# Editing a minibinder against Vairimorpha Mtq2-Trm112

Target, from the Vairimorpha methyltransferase Mtq2-Trm112: MKIFVQAVFKCQRCTFNTNTILNIEEQRHVETNYNTELLKGFLENNEMKEFLKRLQPQFDFLTDDDITNPLVSKNVKTLLFEIDIVNGYLQCEGCKLIYPIRDSILDTVDCIEQ

Starting binder, 72 residues: NSEEIREEIKEELREIAERKGIEDVSDEKIDEAVDLLEMIYGGPEKIRYLIEENGQYHLLDDFLDFFIIKNQ

Backbone model:
Amino acid sequence: MKIFVQAVFKCQRCTFNTNTILNIEEQRHVETNYNTELLKGFLENNEMKEFLKRLQPQFDFLTDDDITNPLVSKNVKTLLFEIDIVNGYLQCEGCKLIYPIRDSILDTVDCIEQ
Amino acid sequence: NSEEIREEIKEELREIAERKGIEDVSDEKIDEAVDLLEMIYGGPEKIRYLIEENGQYHLLDDFLDFFIIKNQ
Repeated sequence: MKIFVQAVFKCQRCTFNTNTILNIEEQRHVETNYNTELLKGFLENNEMKEFLKRLQPQFDFLTDDDITNPLVSKNVKTLLFEIDIVNGYLQCEGCKLIYPIRDSILDTVDCIEQ
Repeated sequence: NSEEIREEIKEELREIAERKGIEDVSDEKIDEAVDLLEMIYGGPEKIRYLIEENGQYHLLDDFLDFFIIKNQ
């Protein structure tokens, strides 16, 4: 799972509070082709900036400058597209439902209650 | 066939955009949206699998909420 999926993903049970907590068990580096023009309107989105602020404690390489100027940041592009979460989970902060990540795929069928 | 699946995804995105009240979505904006989806999730066949077999029925709808498509 690319980290960007967490930004887009909404809990399938909650109608409010779509924030999730990422737990990483295994990650890897992947190569990705970038289209800078494609990313412009997307990375300057306020929802993306709020998402990056929430992730900053988990990723030491993110700086305040990266969040302020995400389009020109190599660190933001590395975070969103060059990290693949191989194993882990997303947990909804609202209903606590756990969405496993296995073989780089977020599983929305066999969710874990709690 | 990847090209057929890509075209189906484009039409679904256009239909979802219309239902959300997003005005005049150009073919170029829809192509950009699909290019980003492919960068995030993988090719059109992988996107179809995630929606139909992996239970991610809201994938395109959630994506479009996050992806800003300007009309006009």

The site combined a hydrophobic helical surface on the target (F4, V5, V8, L38, L39, F42) with loops around K10 and I105–V109. The binder faced it with helices 2, 3 and 4 and the loop before helix 4. All structures and binding effects here were computed, not measured. Each variant was built on, and compared with, the reference, meaning the best design up to that point.

## 1. E32R+Q56L+D62N

Binder E32 in helix 2 lay against target L38, loop residue Q56 hydrogen-bonded to the target's L106 backbone, and D62 in helix 4 touched target K10.

The modelled interface deteriorated, and the starting design remained the reference. N62 reached target V8, F9 and K10, but R32 only grazed L38 and L56 had no lasting contact. Leucine's side chain cannot hydrogen-bond, which may have been part of the cost.

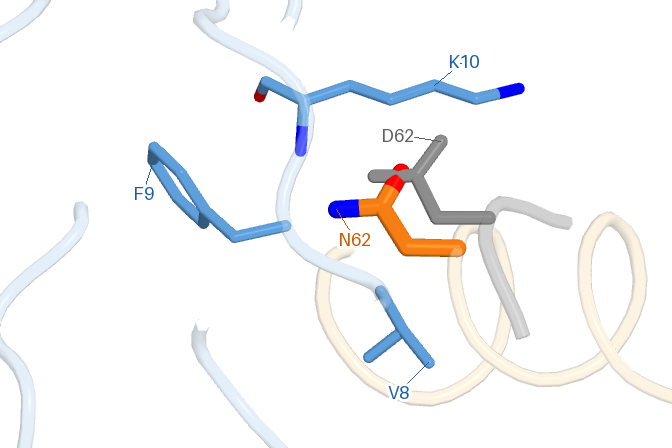
D62N near target V8, F9 and K10, with the old side chain gray, the new one orange and target residues blue. In every panel, a dashed line is a polar contact in that particular model; the discussion ignores those that don't recur across predictions.

## 2. N54R+D62Q

N54, in binder helix 3, only skimmed the target's I105–V109 loop, while D62 rested against target K10.

This variant was more likely to bind, by the model, and became the reference. R54 lay along target I105 and formed a salt bridge with D107; Q62 touched target F9 and hydrogen-bonded to the K10 backbone. Binder Y49 and L50 also met I105. Both longer side chains plausibly reached partners the shorter ones had missed, though their contributions could not be separated.

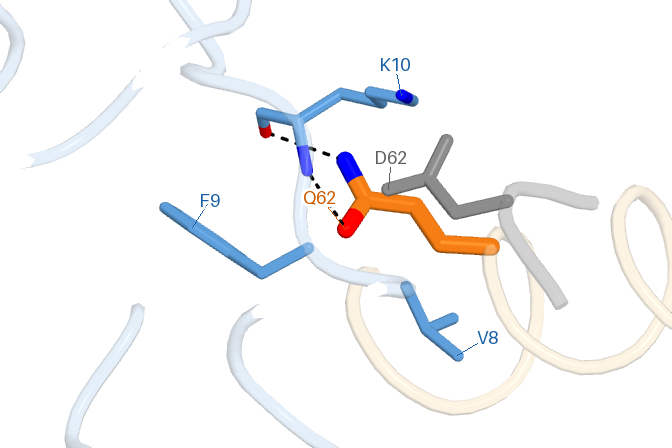
D62Q beside target V8, F9 and K10.

## 3. E32I+Q56T+Q62N

Binder E32 touched target L38, Q56 hydrogen-bonded to target D107 and T108, and Q62 held the target's K10 backbone.

The edits were expected to reduce affinity sharply and were dropped. I32 and N62 kept their predecessors' contacts, whereas T56 merely brushed target L106. The likeliest explanation was that threonine was too short to maintain the hydrogen bonds to that loop.

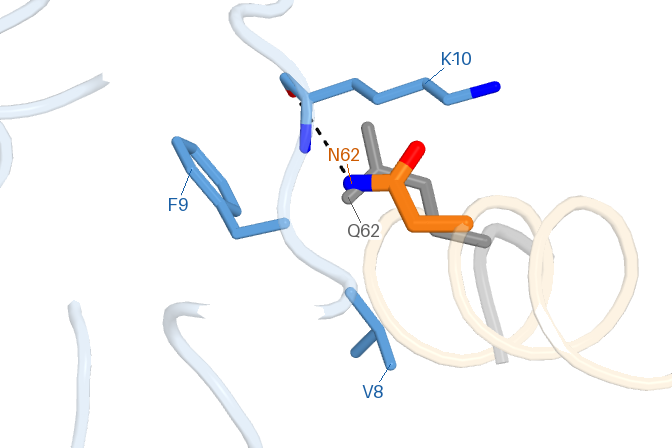
Q62N with target V8, F9 and K10.

## 4. L36G+R54Y+H58E

L36, in binder helix 2, nestled among target F4, L38 and F42. R54 paired with target D107, and H58 in helix 4 touched target Q12.

The model rated binding less likely, so the reference stood. G36 scarcely reached the hydrophobic patch, Y54 kept target I105 but lost the salt bridge, and E58 still met Q12. Removing a hydrophobic side chain and a charge pair could each have hurt, and glycine also tends to destabilize helices.

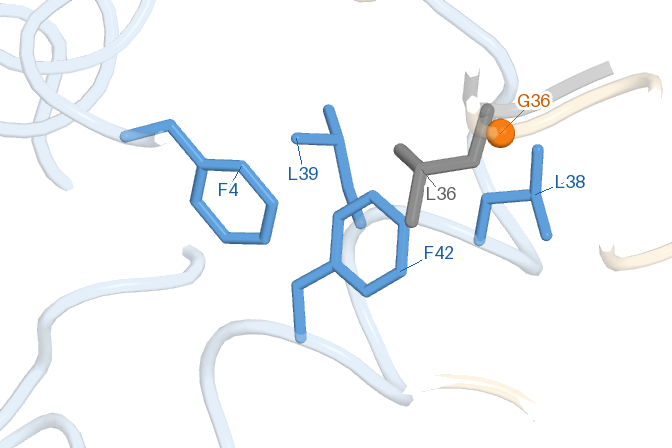
L36G among target F4, L38, L39 and F42.

## 5. Q56R+F63M+F66I

Binder Q56 hydrogen-bonded to target D107 and T108. In helix 4, F63 covered target F4, V5 and V8, and F66 covered F4, V8 and F42.

Predicted affinity fell, and none of the edits was kept. R56 formed a salt bridge with target D107 but gave up T108. M63 retained only V8, and I66 also lost F4. The two rings had probably covered this hydrophobic surface better than their aliphatic replacements could.

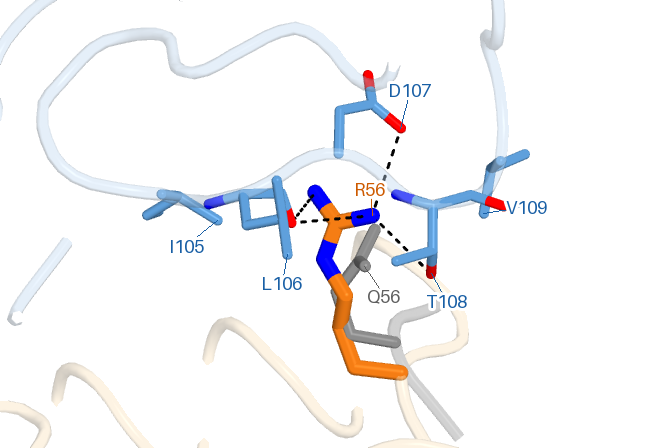
Q56R beside target I105, L106, D107, T108 and V109.

## 6. S2K+G55S+K70R

S2, in binder helix 1, had no lasting target contact, and loop residue G55 grazed target V109. K70 in helix 4 touched target F42 and formed a salt bridge with E47.

The modelled interface improved, making this the new reference. Contacts at binder positions 2 and 55 were unchanged. R70 kept the salt bridge and hydrogen-bonded to the backbone of target A7 and V8, despite approaching the like-charged K10. Arginine's guanidinium group can serve several acceptors at once, making it the likeliest, though unproven, source of the gain.

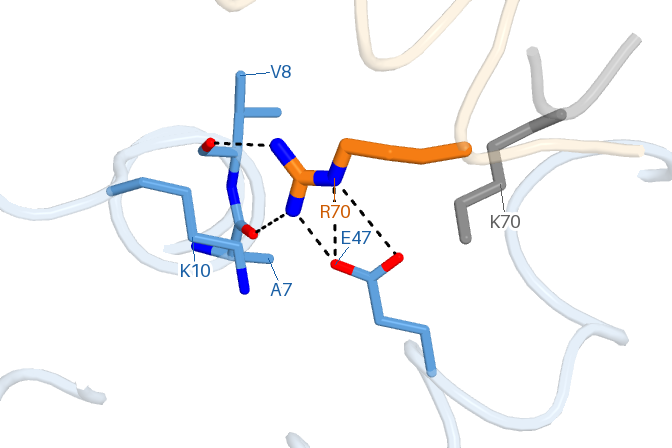
K70R with target A7, V8, K10 and E47, the old binder superimposed on the new pose.

## 7. L36A+L59A

Binder L36 lay against target F4 and F42, and L59 in helix 4 against target V5.

By the model, this variant was far less likely to bind, and it was set aside. A36 kept only F42, A59 lost steady contact, and binder F63 came away from target V8. Alanine suits helices well, so lost hydrophobic packing was a more plausible cause than a weakened helix.

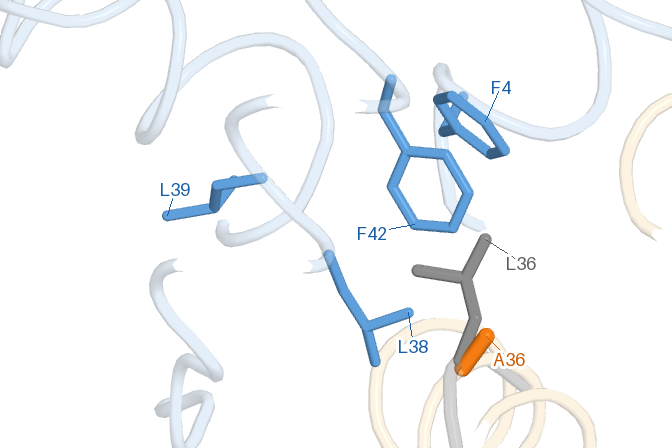
L36A facing target F4, L38, L39 and F42.

## 8. E32D+Y57E

Binder E32 touched target L38, while Y57 in helix 4 had no regular partner on the target.

The prediction was essentially unchanged, and the reference was retained. D32 still met L38, and E57 stayed clear of the target. Both positions seemed peripheral enough to tolerate these substitutions.

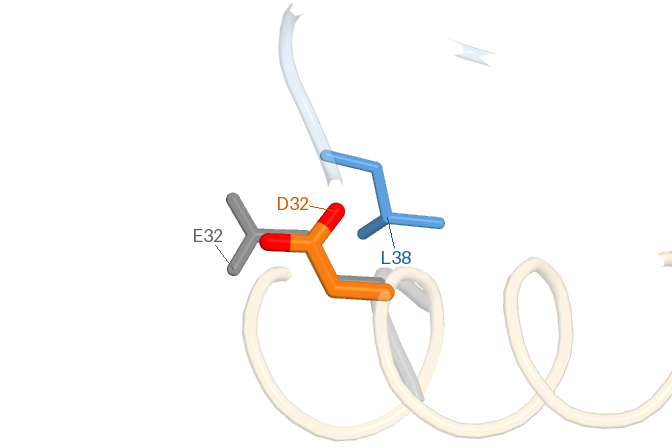
E32D next to target L38.

## 9. M39H+F66M+N71Y

M39, in binder helix 2, touched target Y34, L39 and F81, with a backbone hydrogen bond to K2. F66 covered target F4, V8 and F42, and N71, in the binder's tail, hydrogen-bonded to target G41 and N45.

Together these were expected to reduce affinity and were not carried forward. H39 gained a hydrogen bond to target N33 but left L39 and F81. Y71 traded its hydrogen bonds for one to target E47, while M66 kept the same partners. The new polar contacts apparently did not repay those losses.

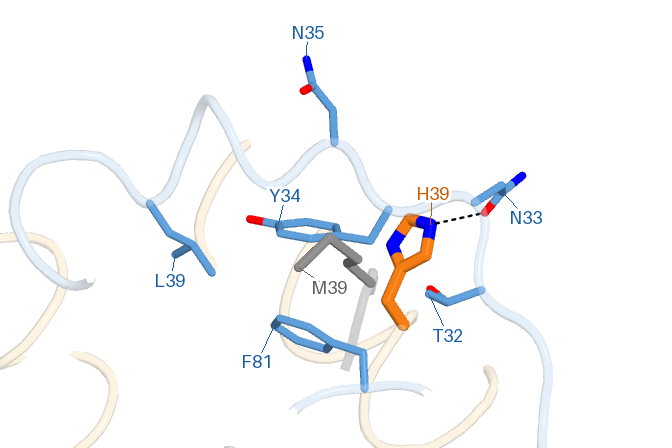
M39H amid target T32, N33, Y34, N35, L39 and F81.

## 10. A17L+I40V+F67L

A17, in binder helix 1, had no persistent target contact. I40 in helix 2 touched target F4 and made a backbone hydrogen bond to K2, and F67 in helix 4 leaned on target F42.

Predicted affinity rose, and the variant took over as reference. V40 preserved its contacts, while neither L17 nor L67 steadily touched the target. Elsewhere, binder M39 reached target N35, F66 reached M48, and Q56 regained a hydrogen bond to D107. The edited residues' own contacts did not explain the gain; subtle repacking of the binder might have.

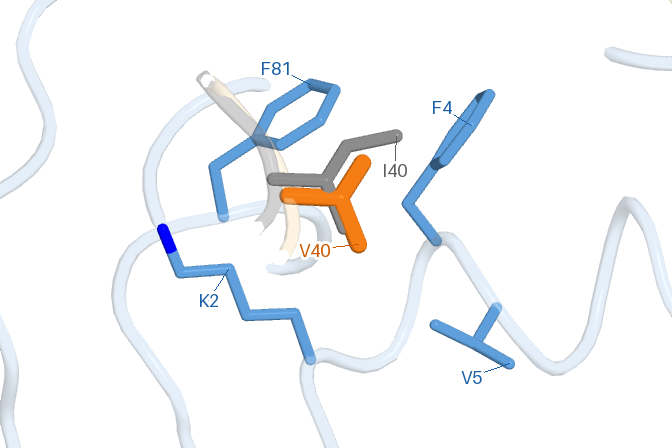
I40V near target K2, F4, V5 and F81.

## 11. F63H+N71A

Binder F63 sat against target F4 and V8. N71 touched target F42 and hydrogen-bonded to N45 and the G41 backbone.

The modelled interface deteriorated badly, leaving the reference in place. H63 still met F4 and V8 and added V5, but A71 lost the hydrogen bonds, and binder R54 parted from target I105 and D107. Burying polar histidine against a hydrophobic surface may have been costly even with the contacts intact.

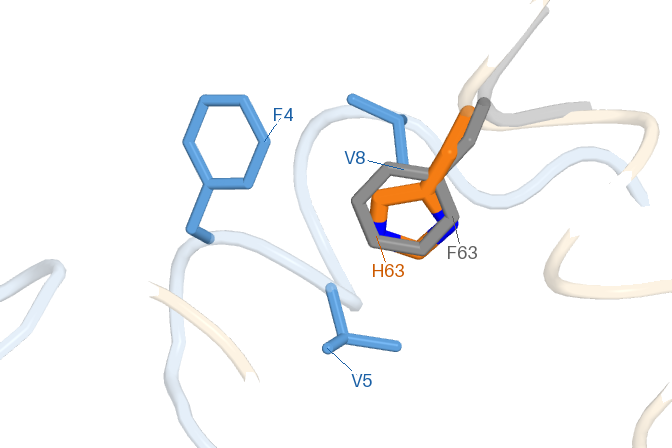
F63H against target F4, V5 and V8.

## 12. L36Y+Y41R+Q62N

Binder L36 contacted target F4, L38 and F42, and Y41 in helix 2 skimmed target V5. Q62 lay along target F9 and K10.

A large drop in predicted affinity ruled this variant out. Y36 lost F42, R41 only grazed target I105, and N62 kept its hydrogen bond to the K10 backbone but no longer lay against that residue. Binder V40 and L50 also lost contacts, suggesting that the bulky tyrosine may have disturbed the wider fit.

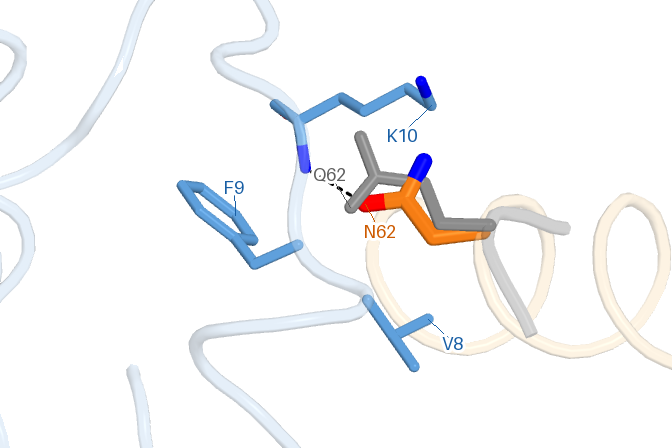
Q62N alongside target V8, F9 and K10.

## 13. L36M+F66H

Binder L36 and F66 shared target F4 and F42, with L36 also touching L38 and F66 also touching V8 and M48.

Binding became much less likely, by the model, and both edits were discarded. M36 extended to target L39 and F81, but H66 retained only V8. Replacing a broadly engaged hydrophobic ring with a smaller polar one was the likelier cause.

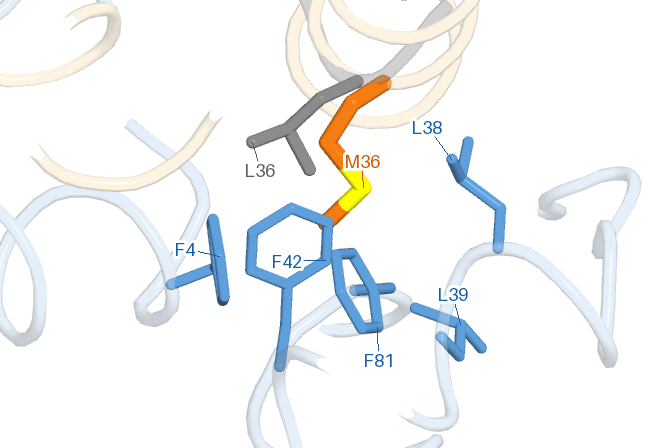
L36M among target F4, L38, L39, F42 and F81.

## 14. S55G+H58D+Q62D

Binder S55 grazed target V109, H58 touched Q12, and Q62 met F9 and K10.

The modelled interface worsened, so the reference held. G55 still skimmed V109, D58 added a hydrogen bond to Q12, and D62 exchanged F9 for V8 while keeping its bond to the K10 backbone. These contacts gave no clear explanation, although aspartates a helical turn apart could repel each other and are poor helix formers.

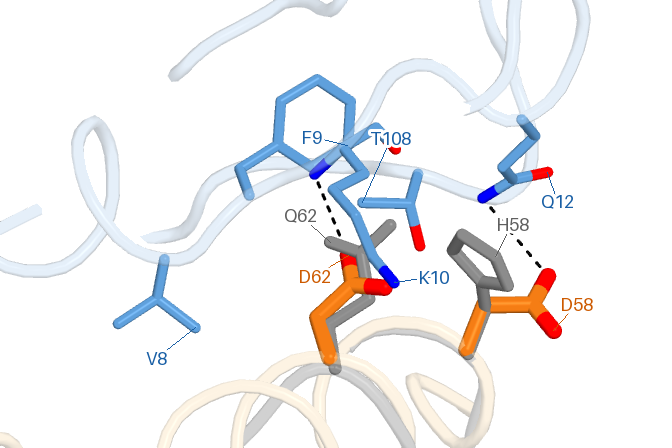
Q62D and H58D with target V8, F9, K10, Q12 and T108.

## 15. S55M+L59H

Binder S55 lay at the fringe of target V109, and L59 rested on target V5.

This pair was expected to reduce affinity greatly and was not adopted. M55 only brushed the target loop. H59 left V5 for target L106 and T108, hydrogen-bonding to the L106 backbone, while binder R54 lost its salt bridge. As with alanine at 59, giving up the hydrophobic contact with V5 probably contributed.

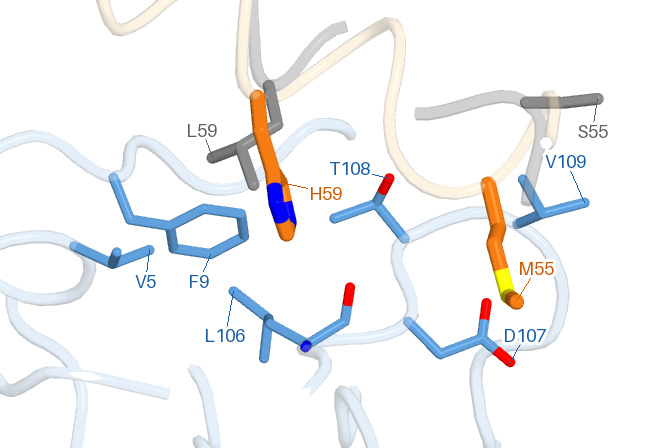
L59H and S55M near target V5, F9 and L106–V109.

## 16. V40E+Q56N+Q62W

Binder V40 touched target F4 and hydrogen-bonded to K2 through the backbone. Q56 bonded to target D107 and T108, and Q62 to the K10 backbone.

The modelled interface was far poorer, and the reference stayed. The pose shifted: W62 spread across target V8–K10, L106 and T108, N56 lost its hydrogen bonds, and E40 left F4 for V5. Tryptophan's bulk, or a charge beside the hydrophobic patch, may have displaced the binder.

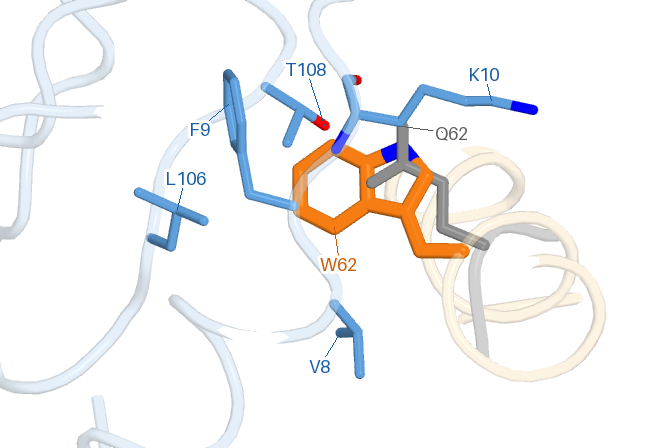
Q62W against target V8, F9, K10, L106 and T108.

## The final design

Variant 10 was the best overall: NKEEIREEIKEELREILERKGIEDVSDEKIDEAVDLLEMVYGGPEKIRYLIEERSQYHLLDQFLDFLIIRNQ

It carried S2K+A17L+I40V+N54R+G55S+D62Q+F67L+K70R. Its interface was confidently predicted, and by the model it was far more likely to bind than the starting design.

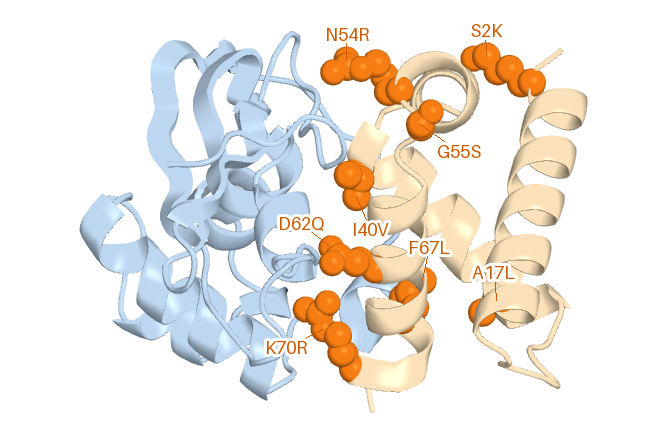
The final complex, with the target pale blue, the binder pale orange and side chains that differ from the start as orange spheres.

## What this target wanted

The predictions favored a hydrophobic centre: binder L36, M39, V40, L59, F63 and F66 over target F4, V5, V8, L38, L39 and F42. Leucine was preferred at 36 and 59, and phenylalanine at 63 and 66.

Around that centre, they favored polar side chains with enough reach. Binder R54 paired with target D107, Q56 bonded to D107 and T108, and Q62 to the K10 backbone. R70 linked the target's A7–V8 backbone with E47, and N71 held G41 and N45. Binder helix 3 also covered target I105.

The predictions argued against truncating the central leucines, putting histidine into the hydrophobic centre, shortening Q56 or Q62, and adding aromatic bulk at 36 or 62. Because edits always came in groups, these preferences were inferred rather than isolated, and added contacts alone did not ensure a better prediction.